Scientist: The target is the TY-Chap N-terminal domain-containing protein from Actinomyces: MPDTPPPPVLSDVIDVGSWARFSPSLAIFIDEQIRCHRLPDDLDVDRGLAVRLVAPAPVITESDLLESEGRRSGLWSLRRKRSPRLPSPEAPGIVLMGKDDCVEMRAPALDTEGRVLLGDDACAQLTALGWARREDRLMRTVEDGRTAAEVVTRVLIEVLRVAHPADLSWLVLEQSC

The starting antibody Fv, numbered sequentially along each chain, is: VH: QVQLVQSGAEVKKPGSSVKVSCKASGGSFTDAAYSWVRQAPGQGLEWMGWITLLLEKTNYAQKFQGRVIITADESSNTAYMELNSLKSEDTAVYYCAKRQLFQSVSGKPYNYEDYEIWGQGTMVTVSS VL: DIVLTQTPLSLPVSLGDQASISCRSSQSLLYSNGNTYLHWYLQKPGQSPKLLIYKVSNRASGVPDRFSGSGSGTDFTLKISRVEAEDLGVYFCSQNVLYRPTTFGAGTKLELK

Co-folded model of the target and the binder:
Amino acid sequence: MPDTPPPPVLSDVIDVGSWARFSPSLAIFIDEQIRCHRLPDDLDVDRGLAVRLVAPAPVITESDLLESEGRRSGLWSLRRKRSPRLPSPEAPGIVLMGKDDCVEMRAPALDTEGRVLLGDDACAQLTALGWARREDRLMRTVEDGRTAAEVVTRVLIEVLRVAHPADLSWLVLEQSC
Amino acid sequence: QVQLVQSGAEVKKPGSSVKVSCKASGGSFTDAAYSWVRQAPGQGLEWMGWITLLLEKTNYAQKFQGRVIITADESSNTAYMELNSLKSEDTAVYYCAKRQLFQSVSGKPYNYEDYEIWGQGTMVTVSS
Amino acid sequence: DIVLTQTPLSLPVSLGDQASISCRSSQSLLYSNGNTYLHWYLQKPGQSPKLLIYKVSNRASGVPDRFSGSGSGTDFTLKISRVEAEDLGVYFCSQNVLYRPTTFGAGTKLELK
């Protein structure tokens, strides 16, 4: 038995009844909870809340990676042995966090063990939607919760292929800014 | 498996500085906190500070404020700890530790909260 | 800073004994989100510390069920139901309550009689 109450589930906080209800509800949550707020009791420390919205299932398989490696094969690749990439057993997600009165969104391409969460096709779809590649993740920064929620909802539907917002879960971080 | 590999042992003179590196192999570098903890010979553990790249934030223990600088280089997946104005009392093994930041939520197949990896330690000896 | 006081500092045992280690904090480790941020580590000779128990009572991956943690607020206990040779070493409690500096207890050396 855990010694503490579990963190609130997504559906207790965000309306997951439909995508049309999800996006405005998420926008309000982002503006009210994700952007940093000053803590009344802890000196001059700004509150920081970050969340990772998590898809219900992985979007990539070992077969997908082998096909991608075959398409990328060339004379240079054949001459140098490359470590094979492994698909992550984890589901992909989107991290939302506050930054300088804006909202930063991150789509990690690798899990914590270096396995692939987003293959080349998914990363290309994100780039086409205005996300920029930075190392092991794709990133985009927007100015408010409405824009963030619209962008996130589009990625969840079009890139992560989430059928219904009720299928989502989340991971939560509360930490000093 | 993800591992943390620290730089090798160092011998330093009083008044000098040391910079210890901690390279994370594989995985997401930015979804974790990197702590620095030291242990003097025969003594307990002493937290020095931590850095998160996700929040772009560092925090230092008061004892080390003004002498310690913790940084990270995302392109090399390496965290650093620099300790200045070394004294003989700074002789210790210096550890880095990686801890997952996000808490697991109900219905998840894994638990981020039980993920923590420590480096092998770096002995720093301060002697004249 | 939150001070953690461990007792005993040395705990001689025979293999197969039950062992109990106490950690008392100077302030409550319960945060407003409902979590209690008290953890236990084991450091075997010549090794880095290894997380055993997080948030009072949750065993880390690979930790045998003979280890259990309990407590609340300011008073915490680590129990080993049947001490094995691989359990010998120094046990530390630690706290990382949000927005507070991390601190460690002084350690409890579990050693053979």
């Amino acid at each position: 038995m855990p010694d503490t109450p579990p963190p609130p589930v997504l559906s207790d906080v965000i309306d997951v009844g439909s995508w049309a209800r999800f996006s405005p509800s998420l926008a309000i949550f982002i503006d009210e909870q994700i952007r940093c707020h000053r803590l009344p009791d802890d000196l001059d420390v700004d509150r920081g809340l970050a969340v990772r919205l998590v898809a219900p299932a992985p979007v990539i398989t070992e077969s997908d990676l082998l096909e991608s490696e075959g398409r990328r094969s060339g004379l240079w690749s054949l001459r140098r042995k490359r470590s094979p990439r492994l698909p992550s057993p984890e589901a992909p997600g989107i991290v939302l966090m506050g930054k300088d009165d804006c909202v930063e969104m991150r789509a990690p391409a690798l899990d914590t063990e270096g396995r692939v969460l987003l293959g080349d096709d998914a990363c290309a779809q994100l780039t086409a939607l205005g996300w920029a590649r930075r190392e092991d993740r794709l990133m985009r920064t927007v100015e408010d919760g409405r824009t963030a929620a619209e962008v996130v909802t589009r990625v969840l539907i079009e890139v992560l292929r989430v059928a219904h917002p009720a299928d989502l879960s989340w991971l939560v971080l509360e930490q000093s800014c | 498996q993800v591992q943390l590999v620290q730089s090798g042992a160092e011998v330093k003179k009083p008044g000098s500085s040391v910079k210890v590196s901690c390279k994370a192999s594989g995985g997401s570098f930015t979804d974790a906190a990197y702590s620095w903890v030291r242990q003097a010979p025969g003594q307990g553990l002493e937290w020095m500070g931590w850095i998160t790249l996700l929040l772009e934030k560092t925090n230092y223990a008061q004892k080390f404020q003004g002498r310690v600088i913790i940084t990270a280089d995302e392109s090399s997946n390496t965290a650093y700890m620099e300790l200045n104005s070394l004294k003989s009392e700074d002789t210790a093994v210096y550890y880095c530790a990686k801890r997952q930041l996000f808490q697991s939520v109900s219905g998840k197949p894994y638990n981020y909260e039980d993920y923590e990896i420590w480096g092998q330690g770096t002995m720093v000896t301060v002697s004249s | 800073d939150i001070v953690l006081t461990q007792t005993p500092l040395s705990l001689p045992v025979s293999l197969g004994d039950q062992a109990s280690i106490s950690c008392r904090s100077s302030q409550s480790l319960l945060y407003s989100n409902g979590n209690t941020y008290l953890h236990w580590y084991l450091q075997k000779p010549g090794q880095s510390p290894k997380l055993l128990i997080y948030k009072v009572s949750n065993r880390a991956s690979g930790v045998p069920d003979r280890f259990s943690g309990s407590g609340s607020g300011t008073d915490f206990t680590l129990k080993i139901s049947r001490v094995e040779a691989e359990d010998l070493g120094v046990y530390f409690c630690s706290q990382n309550v949000l927005y507070r500096p991390t601190t460690f207890g002084a350690g409890t050396k579990l050693e053979l009689k």

Colleague: Every structure and binding outcome we discuss is computed, not measured.

Scientist: The first round makes L:Asn33→Ser, with L: marking the light chain, H: the heavy chain and no prefix the target. This CDR-L1 asparagine only grazes Glu174. Should I expect the substitution to boost binding?

Colleague: Yes, a large boost is likely, and this becomes the template, our best design so far. The serine hydrogen-bonds to Glu174, with a backbone bond as well, and rests against Val172. The pose shifts, bringing H:Leu55 onto Leu173 and L:Tyr37 onto Glu174, while H:Glu56 loses its salt bridge to Lys99. The smaller side chain probably lets the loop settle closer to the target's strand.

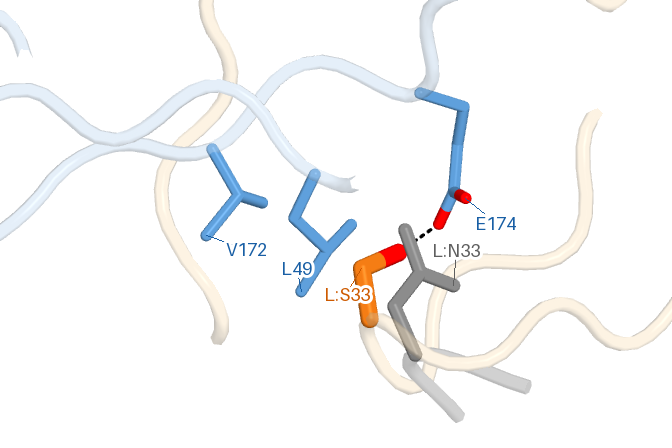
L:Asn33→Ser near Leu49, Val172 and Glu174, with the old binder laid onto the new pose, the old side chain gray, the new one orange and target residues blue. Here and below, any dashes link polar atoms that lie close in one sampled model; the discussion ignores those that don't recur across predictions.

Scientist: Next come H:Asp31→Thr, H:Lys57→Leu and L:Tyr99→Glu together. The aspartate forms a salt bridge with Arg52, the lysine hydrogen-bonds to the Ser176 backbone, and the tyrosine lies against Leu43, Arg47 and Glu174 through Ser176. Does this combination weaken binding?

Colleague: Yes, it is predicted to do so severely, and the template stays. No reliable pose emerges. Removing a charge pair, a hydrogen-bond donor and a broad ring could each hurt, as could placing a carboxylate near Glu174, but their effects can't be separated.

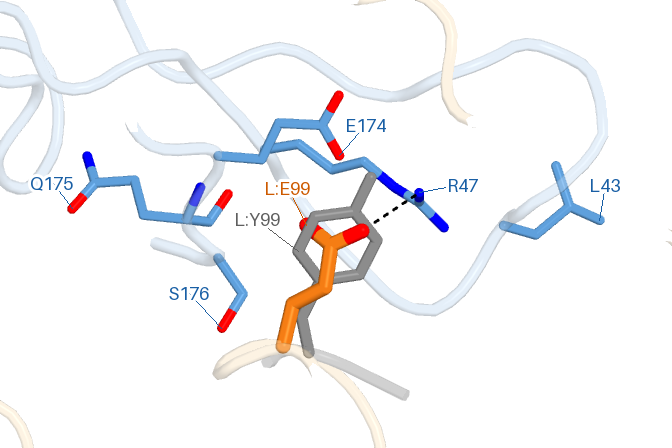
L:Tyr99→Glu with target residues Leu43, Arg47, Glu174, Gln175 and Ser176.

Scientist: In CDR-H3, H:Val105 sits against Trp170 and Val172. Is the H:Val105→Ser variant predicted to strengthen or weaken binding?

Colleague: Predicted to weaken it greatly, so valine stays. The binder can't be placed with confidence. A small hydroxyl side chain is probably a poor replacement for valine's branched hydrocarbon beside those nonpolar residues.

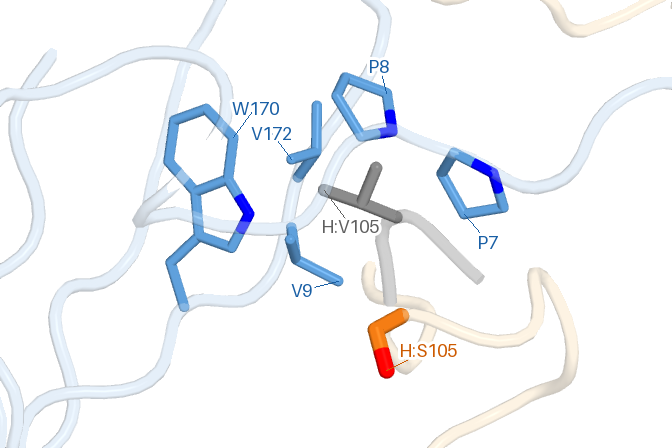
H:Val105→Ser with target residues Pro7, Pro8, Val9, Trp170 and Val172.

Scientist: In the same loop, H:Phe102 nestles among Ala50, Val51, Arg52 and Leu171 through Leu173. Does H:Phe102→Trp make the association less stable?

Colleague: No, the modelled association becomes more stable, making this the new template. Tryptophan keeps those neighbours and also reaches Val95, which suggests that its larger ring fills this mostly hydrophobic site better.

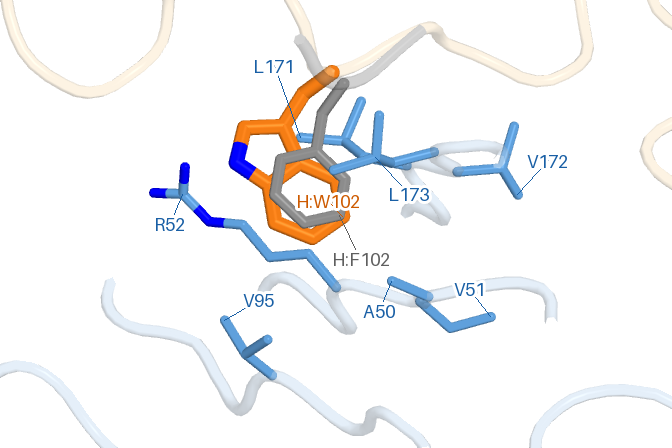
H:Phe102→Trp with target residues Ala50, Val51, Arg52, Val95 and Leu171 through Leu173.

Scientist: Next door, H:Leu101 leans on Leu173. Should I expect H:Leu101→Arg to boost binding?

Colleague: No, expect a steep decline, so leucine is kept. There is no trustworthy pose to inspect. Arginine presumably brings a charge that is costly to bury where two leucines had met.

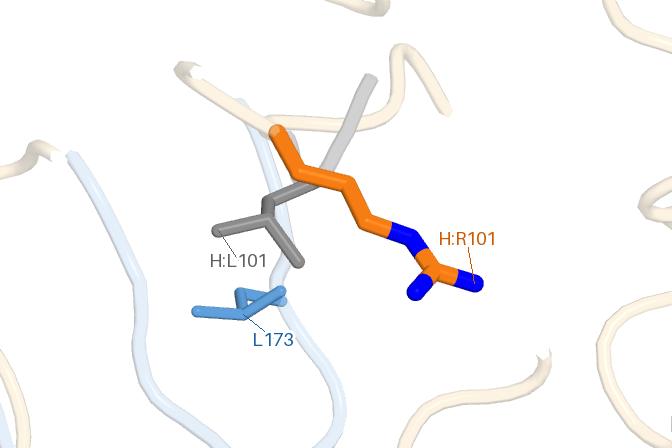
H:Leu101→Arg with the target's Leu173.

Scientist: Back in CDR-L3, L:Tyr99 still covers Leu43, Arg47 and Glu174 through Ser176. Does L:Tyr99→Trp weaken binding?

Colleague: No, predicted binding looks unaffected, and the template keeps tyrosine. Tryptophan trades Leu43 for Val45 and holds the rest. Around Glu174, L:Asn35 and L:Tyr37 gain hydrogen bonds, while L:Ser33 loses its backbone bond and L:Tyr31 and L:Val97 lose contact. Either ring seems able to cover this surface, with gains and losses roughly cancelling.

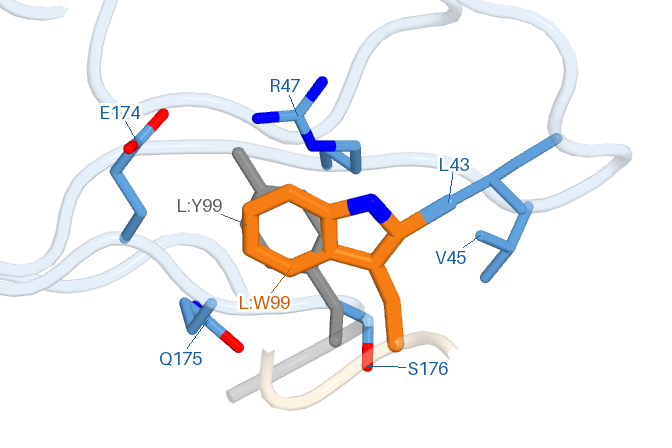
L:Tyr99→Trp with target residues Leu43, Val45, Arg47 and Glu174 through Ser176.

Scientist: L:Tyr37, in CDR-L1, presses against Glu174. Is the L:Tyr37→Arg variant predicted to strengthen or weaken binding?

Colleague: Predicted to weaken it sharply, leaving the template as it is. Arginine could in principle pair with glutamate, yet no dependable pose forms. The flat ring may provide a fit against Glu174, or support for nearby loops, that a flexible charged chain cannot.

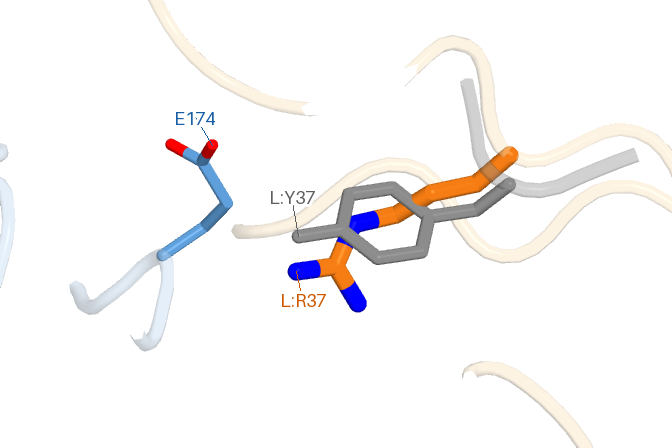
L:Tyr37→Arg beside Glu174, with the variant laid onto the earlier design's pose.

Scientist: The next round combines H:Leu54→Phe, H:Glu116→Asp and L:Asn96→Asp. The CDR-H2 leucine just brushes Arg106 and Leu173, and the other two, in CDR-H3 and CDR-L3, have no lasting target contact. Do these make the association less stable?

Colleague: No, it is predicted to become more stable, and all three enter the template. The phenylalanine lies against Met97 and Leu173, suitable nonpolar partners, while neither aspartate steadily touches the target. This round alone can't say which substitution matters.

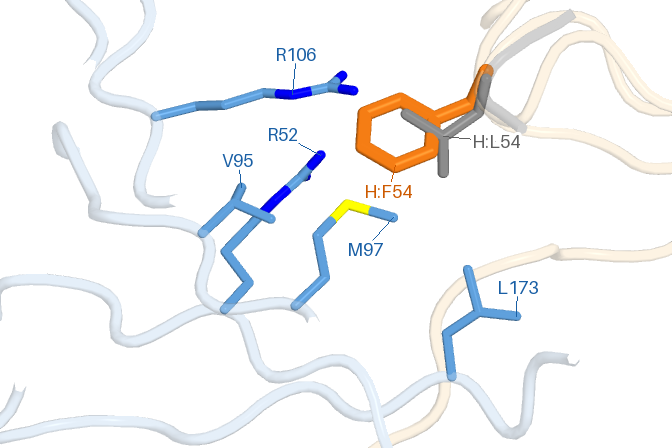
H:Leu54→Phe with target residues Arg52, Val95, Met97, Arg106 and Leu173.

Scientist: Then take H:Phe54→Leu alone, replacing the ring that meets Met97 and Leu173. Should I expect it to boost binding?

Colleague: No, expect essentially no change, so phenylalanine remains. Leucine makes no steady contact, which suggests that the ring's packing adds little. The previous gain may therefore come from one or both aspartates, perhaps through loop shape, though the contacts don't explain it.

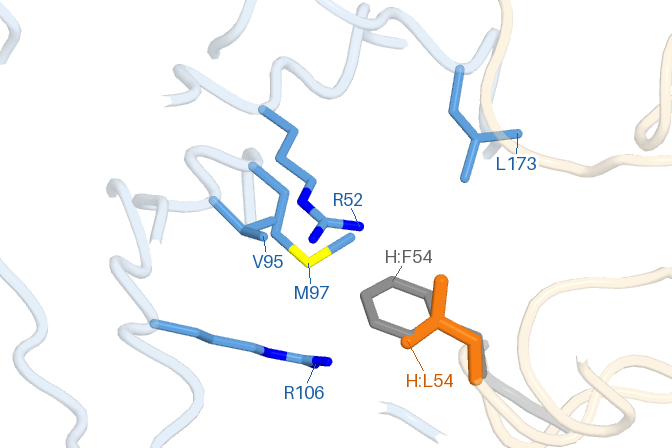
H:Phe54→Leu with target residues Arg52, Val95, Met97, Arg106 and Leu173.

Scientist: In CDR-L1, L:Ser32 shares a backbone hydrogen bond with Leu10, and both touches and hydrogen-bonds to Gln33. Does L:Ser32→Asn weaken binding?

Colleague: No, binding looks unaffected in the model, and serine stays. Asparagine retains only the hydrogen bond to Gln33, so either small polar residue seems adequate.

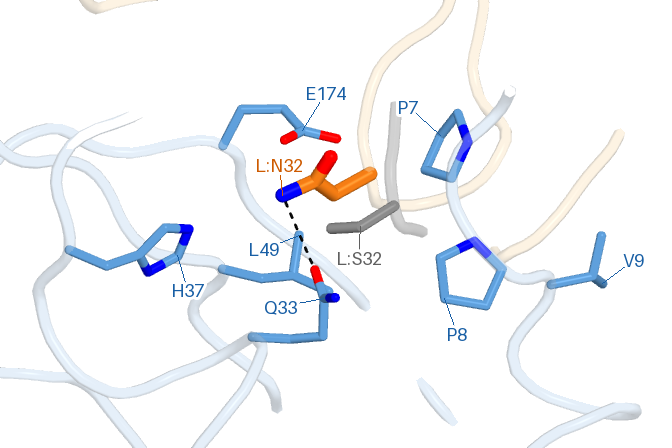
L:Ser32→Asn with nearby target residues including Val9, Gln33, His37 and Leu49.

Scientist: H:Tyr110, in CDR-H3, rests on Leu171. Is the H:Tyr110→Ile variant predicted to strengthen or weaken binding?

Colleague: Neither; predicted binding stays about the same, and so does the template. Isoleucine also meets Leu171, so nonpolar surface appears sufficient, without a ring or hydroxyl.

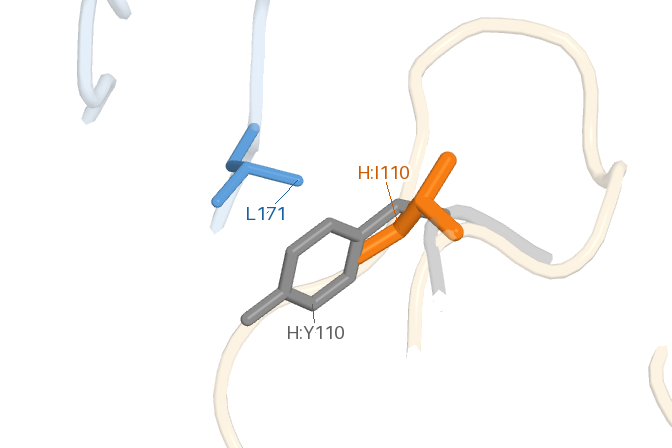
H:Tyr110→Ile with the target's Leu171.

Scientist: L:Arg100, in CDR-L3, forms salt bridges with Asp41 and Asp42, touches Leu43 and sits near the like-charged Arg47. Does L:Arg100→Lys make the association less stable?

Colleague: No, computed stability is about the same, and arginine is retained. Lysine bridges only to Asp42, while L:Tyr99 leaves Leu43 and gains a hydrogen bond to Arg47. Either positive side chain apparently suits this acidic loop.

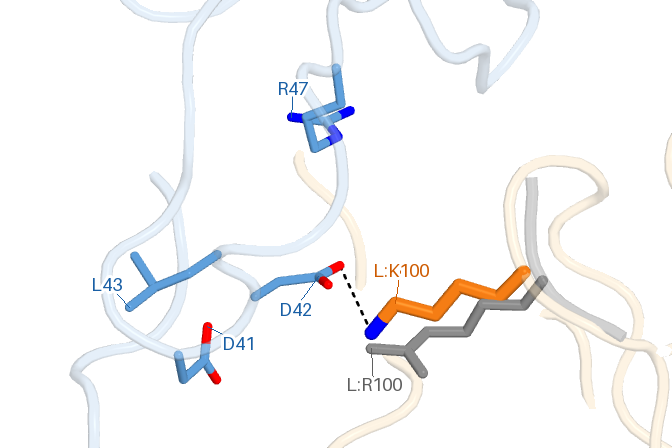
L:Arg100→Lys with target residues Asp41, Asp42, Leu43 and Arg47.

Scientist: H:Trp102 contacts Ala50 through Arg52, Val95 and Leu171 through Leu173. Should I expect H:Trp102→Phe to boost binding in the current template?

Colleague: No, expect a decline, so tryptophan stays. Phenylalanine loses Val95 and keeps the others. This mirrors the earlier round and supports the idea that the site rewards the larger ring.

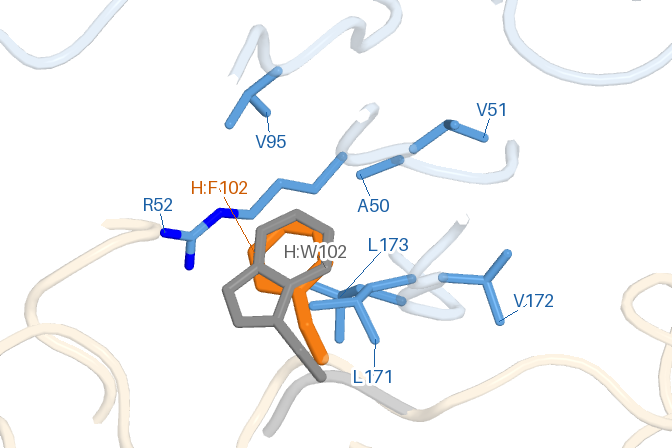
H:Trp102→Phe with target residues Ala50, Val51, Arg52, Val95 and Leu171 through Leu173.

Scientist: L:Tyr37 still lies against Glu174. Does L:Tyr37→Ala weaken binding?

Colleague: Yes, heavily, according to the prediction, and tyrosine is kept. Alanine has no stable target contact and the pose shifts. L:Ser33 leaves Leu49, L:Val97 leaves Glu174 and L:Tyr99 leaves Leu43, although H:Phe54 gains Val95 and L:Asn35 bonds to Glu174. Since both alanine and arginine fare badly, the tyrosine probably helps seat the light chain.

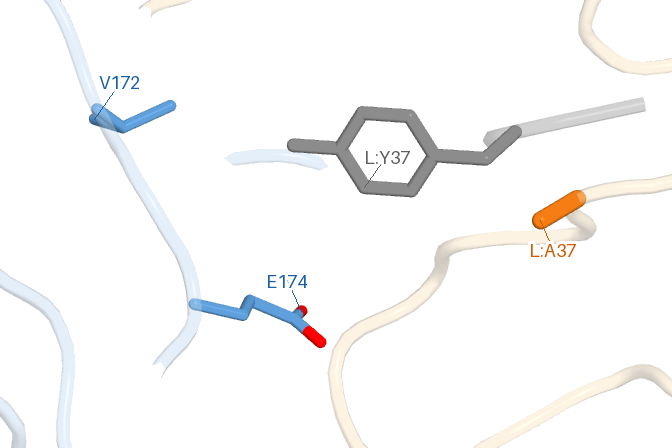
L:Tyr37→Ala with target residues Val172 and Glu174.

Scientist: Which design is best overall?

Colleague: The one carrying L:Asn33→Ser, H:Phe102→Trp, H:Leu54→Phe, H:Glu116→Asp and L:Asn96→Asp. It has a confidently modelled interface and is predicted to bind far better than the start: VH: QVQLVQSGAEVKKPGSSVKVSCKASGGSFTDAAYSWVRQAPGQGLEWMGWITLFLEKTNYAQKFQGRVIITADESSNTAYMELNSLKSEDTAVYYCAKRQLWQSVSGKPYNYEDYDIWGQGTMVTVSS VL: DIVLTQTPLSLPVSLGDQASISCRSSQSLLYSSGNTYLHWYLQKPGQSPKLLIYKVSNRASGVPDRFSGSGSGTDFTLKISRVEAEDLGVYFCSQDVLYRPTTFGAGTKLELK

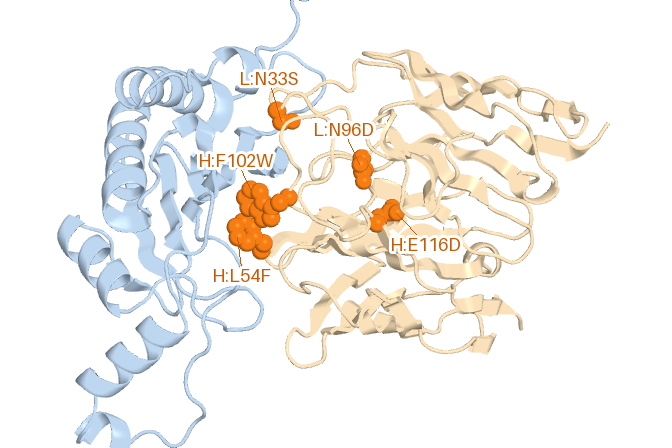
The final complex, with the target pale blue, the binder pale orange and side chains that differ from the start as orange spheres.

Scientist: What does this target want from a binder?

Colleague: The predictions favor a grip centred on its strand from Trp170 to Ser176. From the heavy chain, they favor tryptophan at H:102, reaching Val95, and nonpolar residues at H:101 and H:105, although H:Val105 is not among the final model's contacts. H:Gln103 adds a backbone hydrogen bond to Val172. Around Glu174, they favor a small hydrogen-bonding serine at L:33 and tyrosine at L:37.

There is latitude elsewhere: either tyrosine or tryptophan at L:99, arginine or lysine at L:100, serine or asparagine at L:32, and either hydrophobic residue tried at H:54 and H:110. The aspartates at H:116 and L:96 are worth keeping, though their roles are unresolved. The predictions argue against arginine at H:101, serine at H:105, a smaller ring at H:102, losing the ring at L:37, and stripping H:Asp31, H:Lys57 and L:Tyr99 together.